The target is an HTH domain-containing protein from Ammoniphilus: MNPNERMVTRIKSIYYYLKKKGNDVHSTELAEEFGYTTRTIQRDLKTLEYNNLIKNTGKGKWVVI

The starting binder is an antibody Fv: VH: QVQLVQSGAEVKKPGASVKVSCKASGYTLAPYYLNWVRQAPGQGLEWMGWILAKYRLTDYAQKVQGRVTMTADTSTSTAYMDLRSLRSDDTAVYYCARSNPSKTGNALDVWGQGTTVTVSS VL: DIVMTQTPLSLSVTPGQPASISCKSSQSLLNIVGINWLYWYLQKPGQPPQLLIYEASNRFSGVPDRFSGSGSGTDFTLKISRVEAEDVGIYYCMQAIQSPYTFGQGTKVEIK

Here is the predicted structure of the unmutated complex.
Amino acid sequence: MNPNERMVTRIKSIYYYLKKKGNDVHSTELAEEFGYTTRTIQRDLKTLEYNNLIKNTGKGKWVVI
Amino acid sequence: QVQLVQSGAEVKKPGASVKVSCKASGYTLAPYYLNWVRQAPGQGLEWMGWILAKYRLTDYAQKVQGRVTMTADTSTSTAYMDLRSLRSDDTAVYYCARSNPSKTGNALDVWGQGTTVTVSS
Amino acid sequence: DIVMTQTPLSLSVTPGQPASISCKSSQSLLNIVGINWLYWYLQKPGQPPQLLIYEASNRFSGVPDRFSGSGSGTDFTLKISRVEAEDVGIYYCMQAIQSPYTFGQGTKVEIK
Repeated sequence: MNPNERMVTRIKSIYYYLKKKGNDVHSTELAEEFGYTTRTIQRDLKTLEYNNLIKNTGKGKWVVI
Repeated sequence: QVQLVQSGAEVKKPGASVKVSCKASGYTLAPYYLNWVRQAPGQGLEWMGWILAKYRLTDYAQKVQGRVTMTADTSTSTAYMDLRSLRSDDTAVYYCARSNPSKTGNALDVWGQGTTVTVSS
Repeated sequence: DIVMTQTPLSLSVTPGQPASISCKSSQSLLNIVGINWLYWYLQKPGQPPQLLIYEASNRFSGVPDRFSGSGSGTDFTLKISRVEAEDVGIYYCMQAIQSPYTFGQGTKVEIK
């Protein structure tokens, strides 16, 4: 799997995890759940936010739109 | 059965404010997005914004930014849309509509019956 | 803002015949997670709009299977395989990929 395919797969996984949760989730929980650094997860969350897929609820937590 | 019931028709003068209520029944208001959409006479639909009551988040259309406030009272399962500095072109039917991102994404899957607001001198 | 353009604006259909409505967006509605954020609604006379199709191609619960949605990116189509009298009204497409959500102008469907 090339880097772009890995990034897209990771971002989709985060989105669907949040969608299934139905409540907000902290970025550190996501990092632990998916086994990535907080920086990688936070960058993915910003990508999702830019795409109008998630919203920050404060204190590092995120919910689907 | 899931239902949104809106307050009654309003007649206002230019410069006044209007506050439309939207009461939810058959589901819990707080975790769902509640959108407001208006329709001027003989015209199409115009999205005004949403509120996510659980997290006290809002998103307003730029055209009404600064004149609209969307709020919710979770204890009464009622949302409100307050539109200030009314103009004649604010004359419309105002709808509240629910979306559930966990199921249908940003689809407006349940609609209120509409509230007619008439702004005239 | 994303402009949504519907064609035709008006459609007169013989009962039992098919109908097709086009919706085109000024920007792609397909995002990074592979979803098309395109929705179809029907507003029957004197009623609020009701959801028909979500995310371009999924029928909402209770919507008859004569309704189908297709398309991706910027070009979308709603089809009614056999128009019935209860299908009369104004059909709207809506994008919800970004704020503000925007609707097409509407397509009025009439019998005959």

The site combines a helical face of the target, including K12, Y15, K19 and N51, with strand and loop residues such as D24, L53 and the C-terminal V63, V64 and I65. The light-chain CDR-L1 loop lies against the helices and L53, while the heavy-chain loops cover K19, the strands and the C terminus. Residues are numbered sequentially along each chain, not by an antibody convention. Every structure and outcome here comes from computation, with nothing measured.

## Round 1: heavy-chain S99P, light-chain W37E and I97V

Light-chain W37 rests against target Y15 and L53, light-chain I97 grazes N51 and N52, and heavy-chain S99 has no consistent contact. The variant ranks far lower than the starting design and cannot be placed reliably on the target. Exchanging an aromatic ring for a charge beside nonpolar residues is a plausible cause, though the changes are not separated.

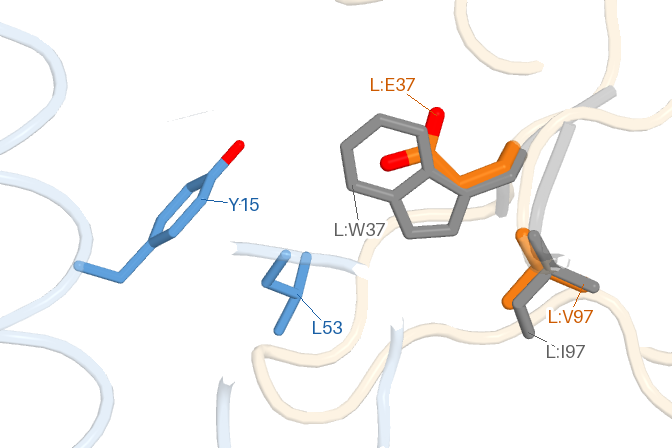
Light-chain W37E and I97V are overlaid on the earlier pose, with old side chains gray, new ones orange, and target Y15 and L53 blue. In every panel, a dashed line is a polar contact in that particular model; only those that persist from model to model count as bonds in the text.

## Round 2: heavy-chain N106D

Heavy-chain N106 lightly touches target I65. Aspartate here is computed to be strongly unfavorable, and no dependable complex emerges. The side chains are similar in shape, so charge is the likely problem, perhaps through repulsion from the carboxylate that ends the target chain.

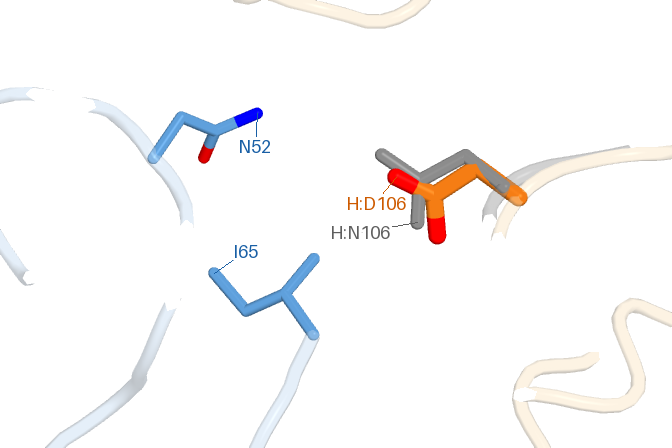
Heavy-chain N106D is overlaid on the earlier pose beside target N52 and I65.

## Round 3: heavy-chain Y33F

Heavy-chain Y33 hydrogen-bonds to the backbone of target V64 and lies against I65. The phenylalanine variant is a much poorer predicted binder, with an uncertain placement. Only the hydroxyl is removed, which suggests that its hydrogen bond anchors this part of the interface.

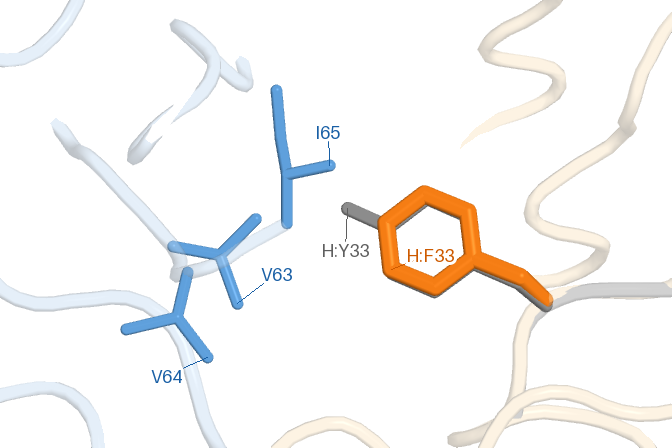
Heavy-chain Y33F is shown on the earlier pose with target V63, V64 and I65.

## Round 4: heavy-chain P31D

Heavy-chain P31, in CDR-H1, makes no persistent contact with the target. The variant ranks higher and becomes the running best. Aspartate makes no persistent contact either, so direct interactions do not explain the gain. Altered loop flexibility or distant attraction to the target's lysines may contribute.

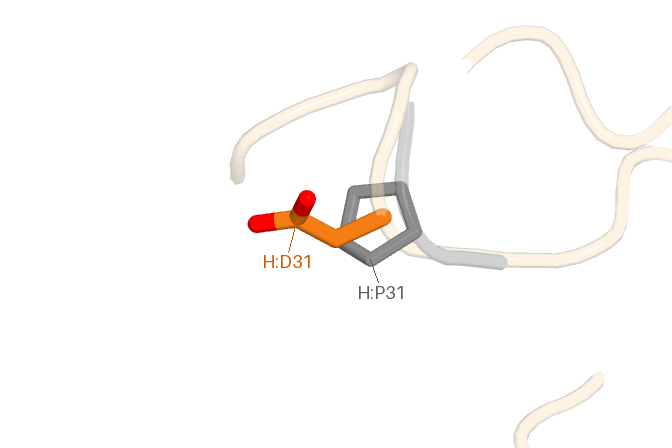
Heavy-chain P31D is shown with no target residue near enough to draw.

## Round 5: heavy-chain Y33L, P101I and S102Q

Heavy-chain Y33 and P101 both meet target V64 and I65, and heavy-chain P101 and S102 hydrogen-bond to target K19. The calculation strongly disfavors the combination and yields no reliable binding mode. Losing the tyrosine hydroxyl could suffice, as round 3 suggests, so the cost of the other changes is unknown.

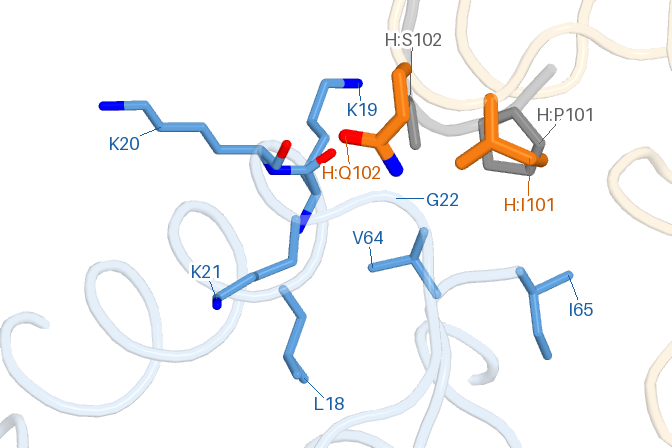
Heavy-chain P101I and S102Q are laid onto the earlier pose near target K19, G22, V64 and I65.

## Round 6: light-chain I32A

In the running best, light-chain I32 sits against target V8 and N51. Alanine is far inferior by the score, and the complex is no longer well defined. A methyl group is probably too short to reach this helical surface.

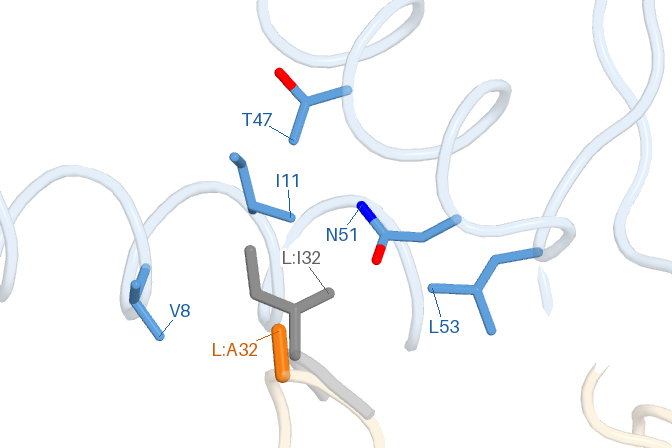
Light-chain I32A is laid onto the earlier pose facing target V8, I11 and N51.

## Round 7: heavy-chain L52R

Heavy-chain L52, in CDR-H2, only brushes target V63. The change is computed to be favorable and joins heavy-chain P31D in the running best. Arginine has just glancing contact with target G22 and N23, but heavy-chain K54 and Y55 gain hydrogen bonds to N23, and heavy-chain W50 settles against I65. The long polar side chain may help its whole loop fit this polar edge of the site.

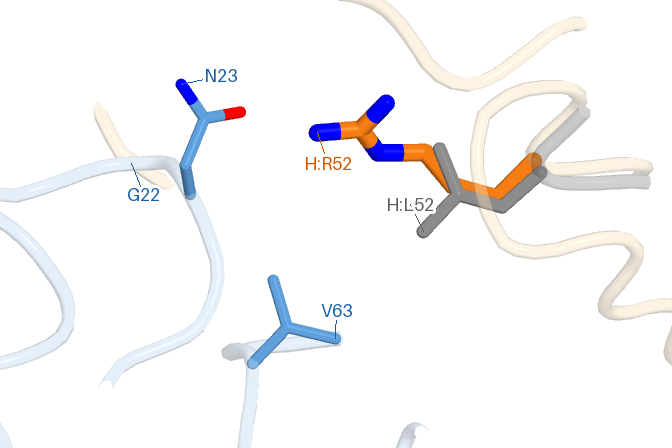
Heavy-chain L52R is shown with target G22, N23 and V63.

## Round 8: heavy-chain Y55K and S102E, light-chain I97T

Heavy-chain Y55 hydrogen-bonds to target N23 and D24 and lies over T57 and V63. Heavy-chain S102 now skims target K19, G22 and V64, and light-chain I97 skims N52. The variant ranks far lower, with no trustworthy placement. Loss of the tyrosine is the likeliest cause, since lysine supplies neither its flat ring nor its hydroxyl, but the other changes may contribute.

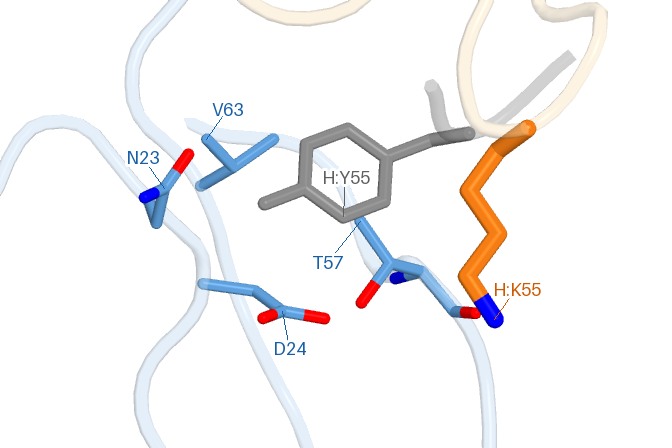
Heavy-chain Y55K is superposed on the earlier pose with target N23, D24, T57 and V63.

## Round 9: heavy-chain K103D

Heavy-chain K103 has marginal contact with target K19. Reversing its charge leaves the ranking about level, and the running best keeps lysine. Aspartate touches K19 just as lightly, suggesting that charge matters little at this position.

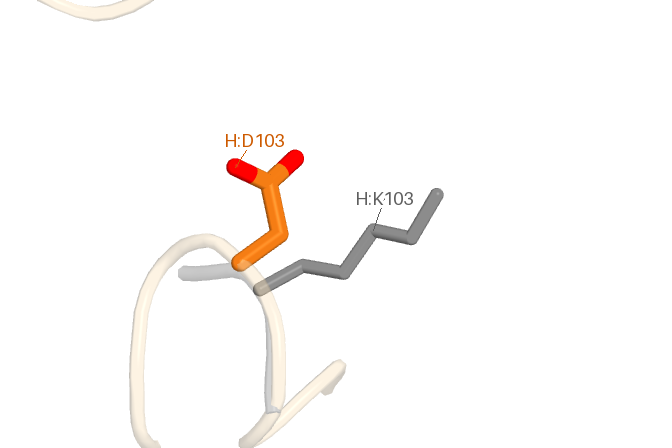
Heavy-chain K103D appears with no target residue within drawing range.

## Round 10: heavy-chain W50M and Y55H, light-chain V33D

Heavy-chain W50 contacts target I65, heavy-chain Y55 bonds to N23 and D24, and light-chain V33 nestles among K12, Y15 and L53. The result is a much poorer predicted binder whose position is unresolved. Burying aspartate in a nonpolar patch could be costly, as could shrinking either aromatic residue.

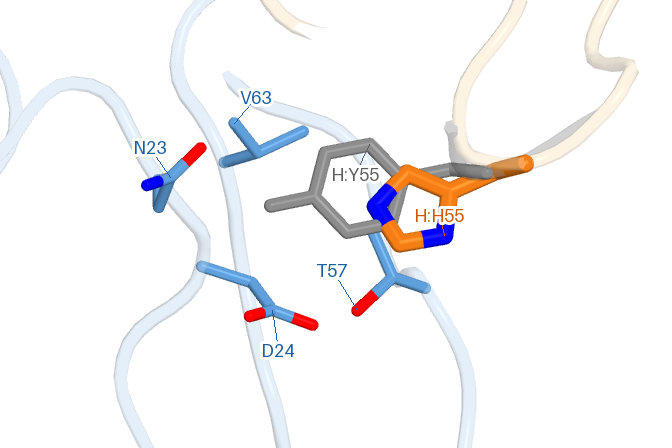
Heavy-chain Y55H is superposed on the earlier pose near target N23, D24, T57 and V63.

## Round 11: heavy-chain K103Y and A107E, light-chain I97L

Heavy-chain K103 grazes target K19, light-chain I97 grazes N52, and heavy-chain A107 has no regular contact. Together the changes are strongly disfavored by the calculation. The new side chains remain peripheral, but heavy-chain P101 trades its packing against target V64 and I65 for G22. This suggests a displaced CDR-H3 loop, although no single change can be blamed.

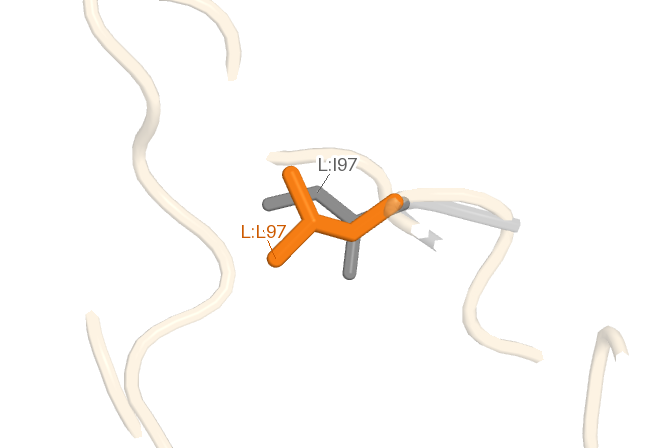
Light-chain I97L is shown with no target residue close enough to include.

## Round 12: heavy-chain P101D, light-chain N31W and V33L

Heavy-chain P101 bonds through its backbone to target K19 and rests on V64 and I65. Light-chain N31 brushes target L53, while light-chain V33 fits against K12, Y15 and L53. The variant is far inferior by the score and has no convincing docked arrangement. Crowding in CDR-L1 and loss of the rigid proline are both possible reasons.

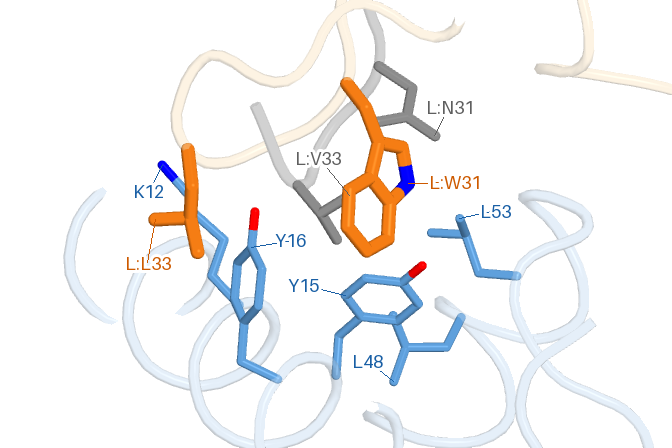
Light-chain V33L and N31W are overlaid on the earlier pose with target K12, Y15 and L53.

## Round 13: light-chain I32W

Light-chain I32 now leans on target N51. Tryptophan ranks far lower, even though it reaches target V8, I11, T47 and L48 as well as N51. The contacts alone do not explain this, but the bulky ring may fit only with strain. Touching more of the target need not improve a design.

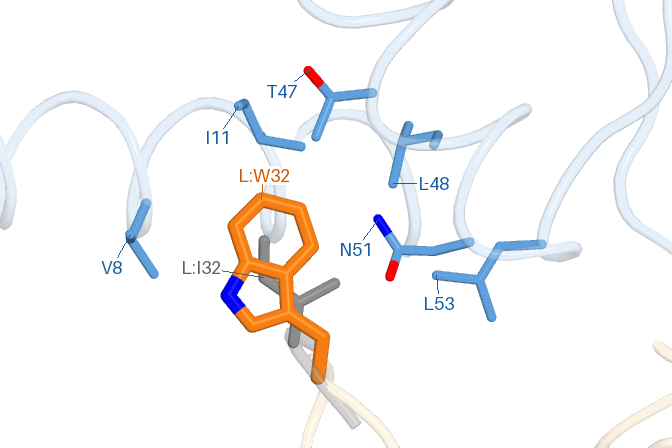
Light-chain I32W is shown among target V8, I11, T47, L48 and N51.

## Round 14: light-chain I32L

The same isoleucine, against target N51, is exchanged for its isomer. The two are about equal by the score, and the running best stands. Leucine keeps the N51 contact, so branching seems to matter little at this size.

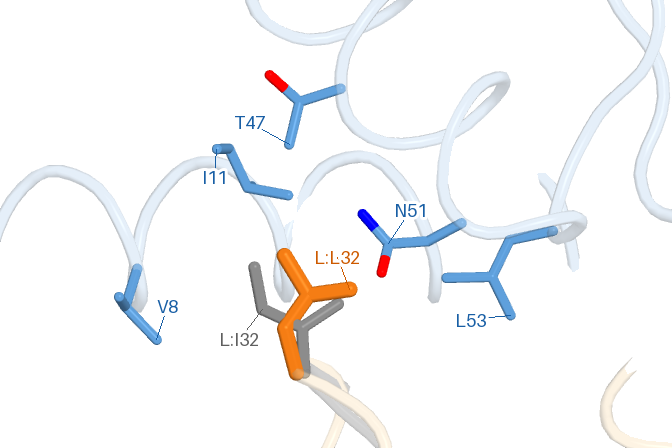
Light-chain I32L is shown facing target I11, T47 and N51.

## Round 15: heavy-chain N106V, light-chain I32Y and I97H

Heavy-chain N106 skims target I65, light-chain I32 rests on N51, and light-chain I97 skims N52. This variant is a better predicted binder, and all three changes enter the running best.

Valine now fits against target I65, tyrosine spans I11, T47 and N51, and histidine stays peripheral. The heavy-chain K103 backbone gains a hydrogen bond to target K19, while heavy-chain W50 and P101 lose packing against I65 and V64, respectively, and heavy-chain K54 loses its bond to N23. Improved packing by valine and tyrosine may outweigh these losses, with tyrosine's single ring perhaps fitting more easily than tryptophan's fused pair. Their individual contributions are not isolated.

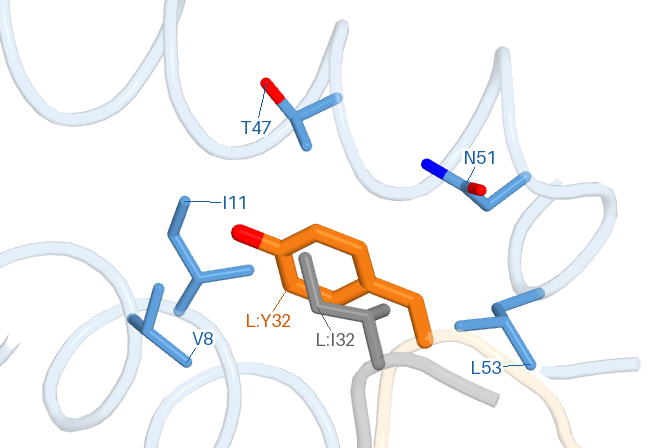
Light-chain I32Y is shown against target I11, T47 and N51.

## Round 16: heavy-chain R52K

Heavy-chain R52 now hydrogen-bonds to target N23 and the backbone of G22. Lysine is computed to be unfavorable. It makes no lasting target contact, and the heavy-chain K103 bond to K19 disappears, although heavy-chain K54 regains its bond to N23 and heavy-chain P101 meets V64 and I65. Positive charge alone appears insufficient, and arginine's reach and branched hydrogen-bonding group probably matter.

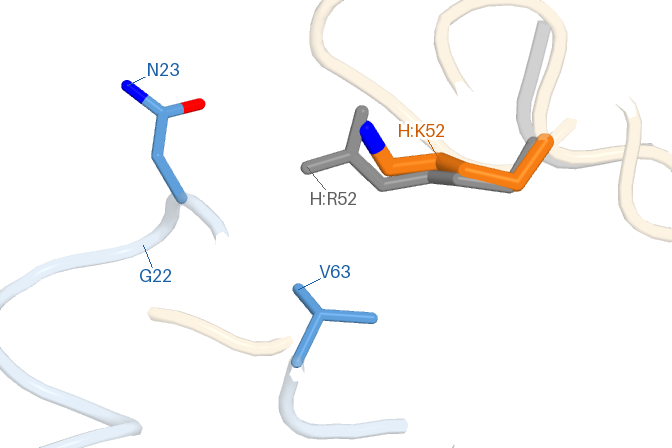
Heavy-chain R52K is shown beside target G22, N23 and V63.

## Round 17: heavy-chain S102E, light-chain Y32I and H97I

Heavy-chain S102 bonds to the backbone of target K19, light-chain Y32 covers I11, T47 and N51, and light-chain H97 grazes N52. The variant ranks lower. Glutamate lies against target G22 without serine's bond, light-chain I32 retains only N51, and light-chain I97 remains marginal. Heavy-chain R52 and K103 lose their respective bonds to N23 and K19, and light-chain N31 loosens from L53, though heavy-chain K54 bonds to N23. Lost hydrogen bonds, reduced packing or both could account for the decline.

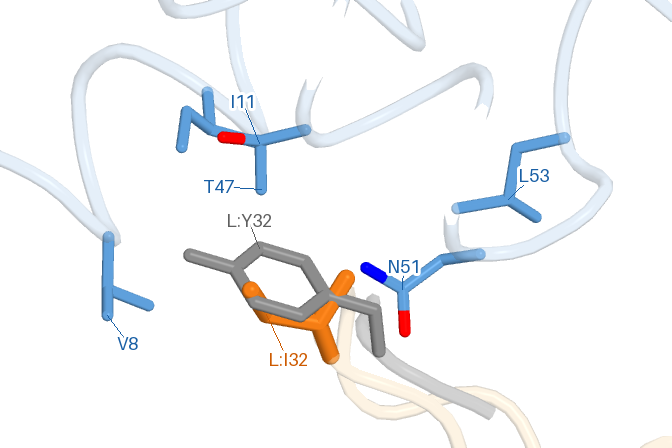
Light-chain Y32I is shown near target I11, T47 and N51.

## The best design and what the predictions favor

The round 15 design is the best of the series. It carries heavy-chain P31D, L52R and N106V with light-chain I32Y and I97H, ranks far higher than the start, and has a confidently predicted interface.

Its sequence is: VH: QVQLVQSGAEVKKPGASVKVSCKASGYTLADYYLNWVRQAPGQGLEWMGWIRAKYRLTDYAQKVQGRVTMTADTSTSTAYMDLRSLRSDDTAVYYCARSNPSKTGVALDVWGQGTTVTVSS VL: DIVMTQTPLSLSVTPGQPASISCKSSQSLLNYVGINWLYWYLQKPGQPPQLLIYEASNRFSGVPDRFSGSGSGTDFTLKISRVEAEDVGIYYCMQAHQSPYTFGQGTKVEIK

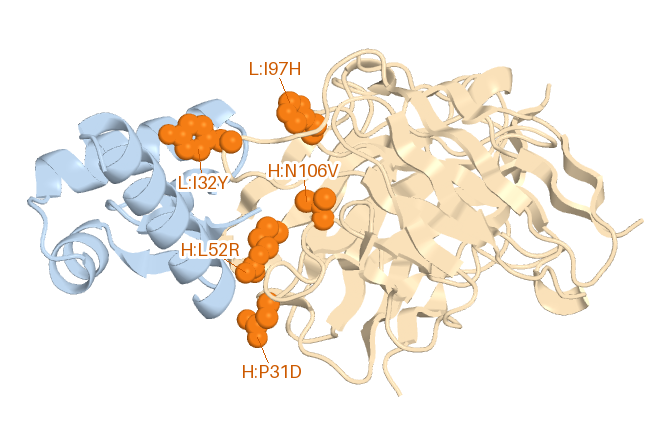
The final complex shows the target in pale blue and the binder in pale orange, with side chains that differ from the start as orange spheres.

On the heavy-chain side, the predictions favor well-placed hydrogen bonds: tyrosine at 33 for the target V64 backbone and arginine at 52 for target G22 and N23. Aspartate at 31 is favored without steady contact. Evidence from combined changes also supports tyrosine at 55 by target D24, proline and serine at 101 and 102 by target K19, and valine at 106 against target I65.

On the light-chain side, they favor nonpolar or aromatic side chains sized to the helical face. Position 32 accepts isoleucine or leucine and holds tyrosine in the best design, while V33 and W37, changed only in combination, are retained beside target L53.

The clearest things to avoid, by these predictions, are removing the hydroxyl at heavy-chain 33, replacing arginine with lysine at heavy-chain 52, placing aspartate at heavy-chain 106, and making light-chain 32 as small as alanine or as large as tryptophan.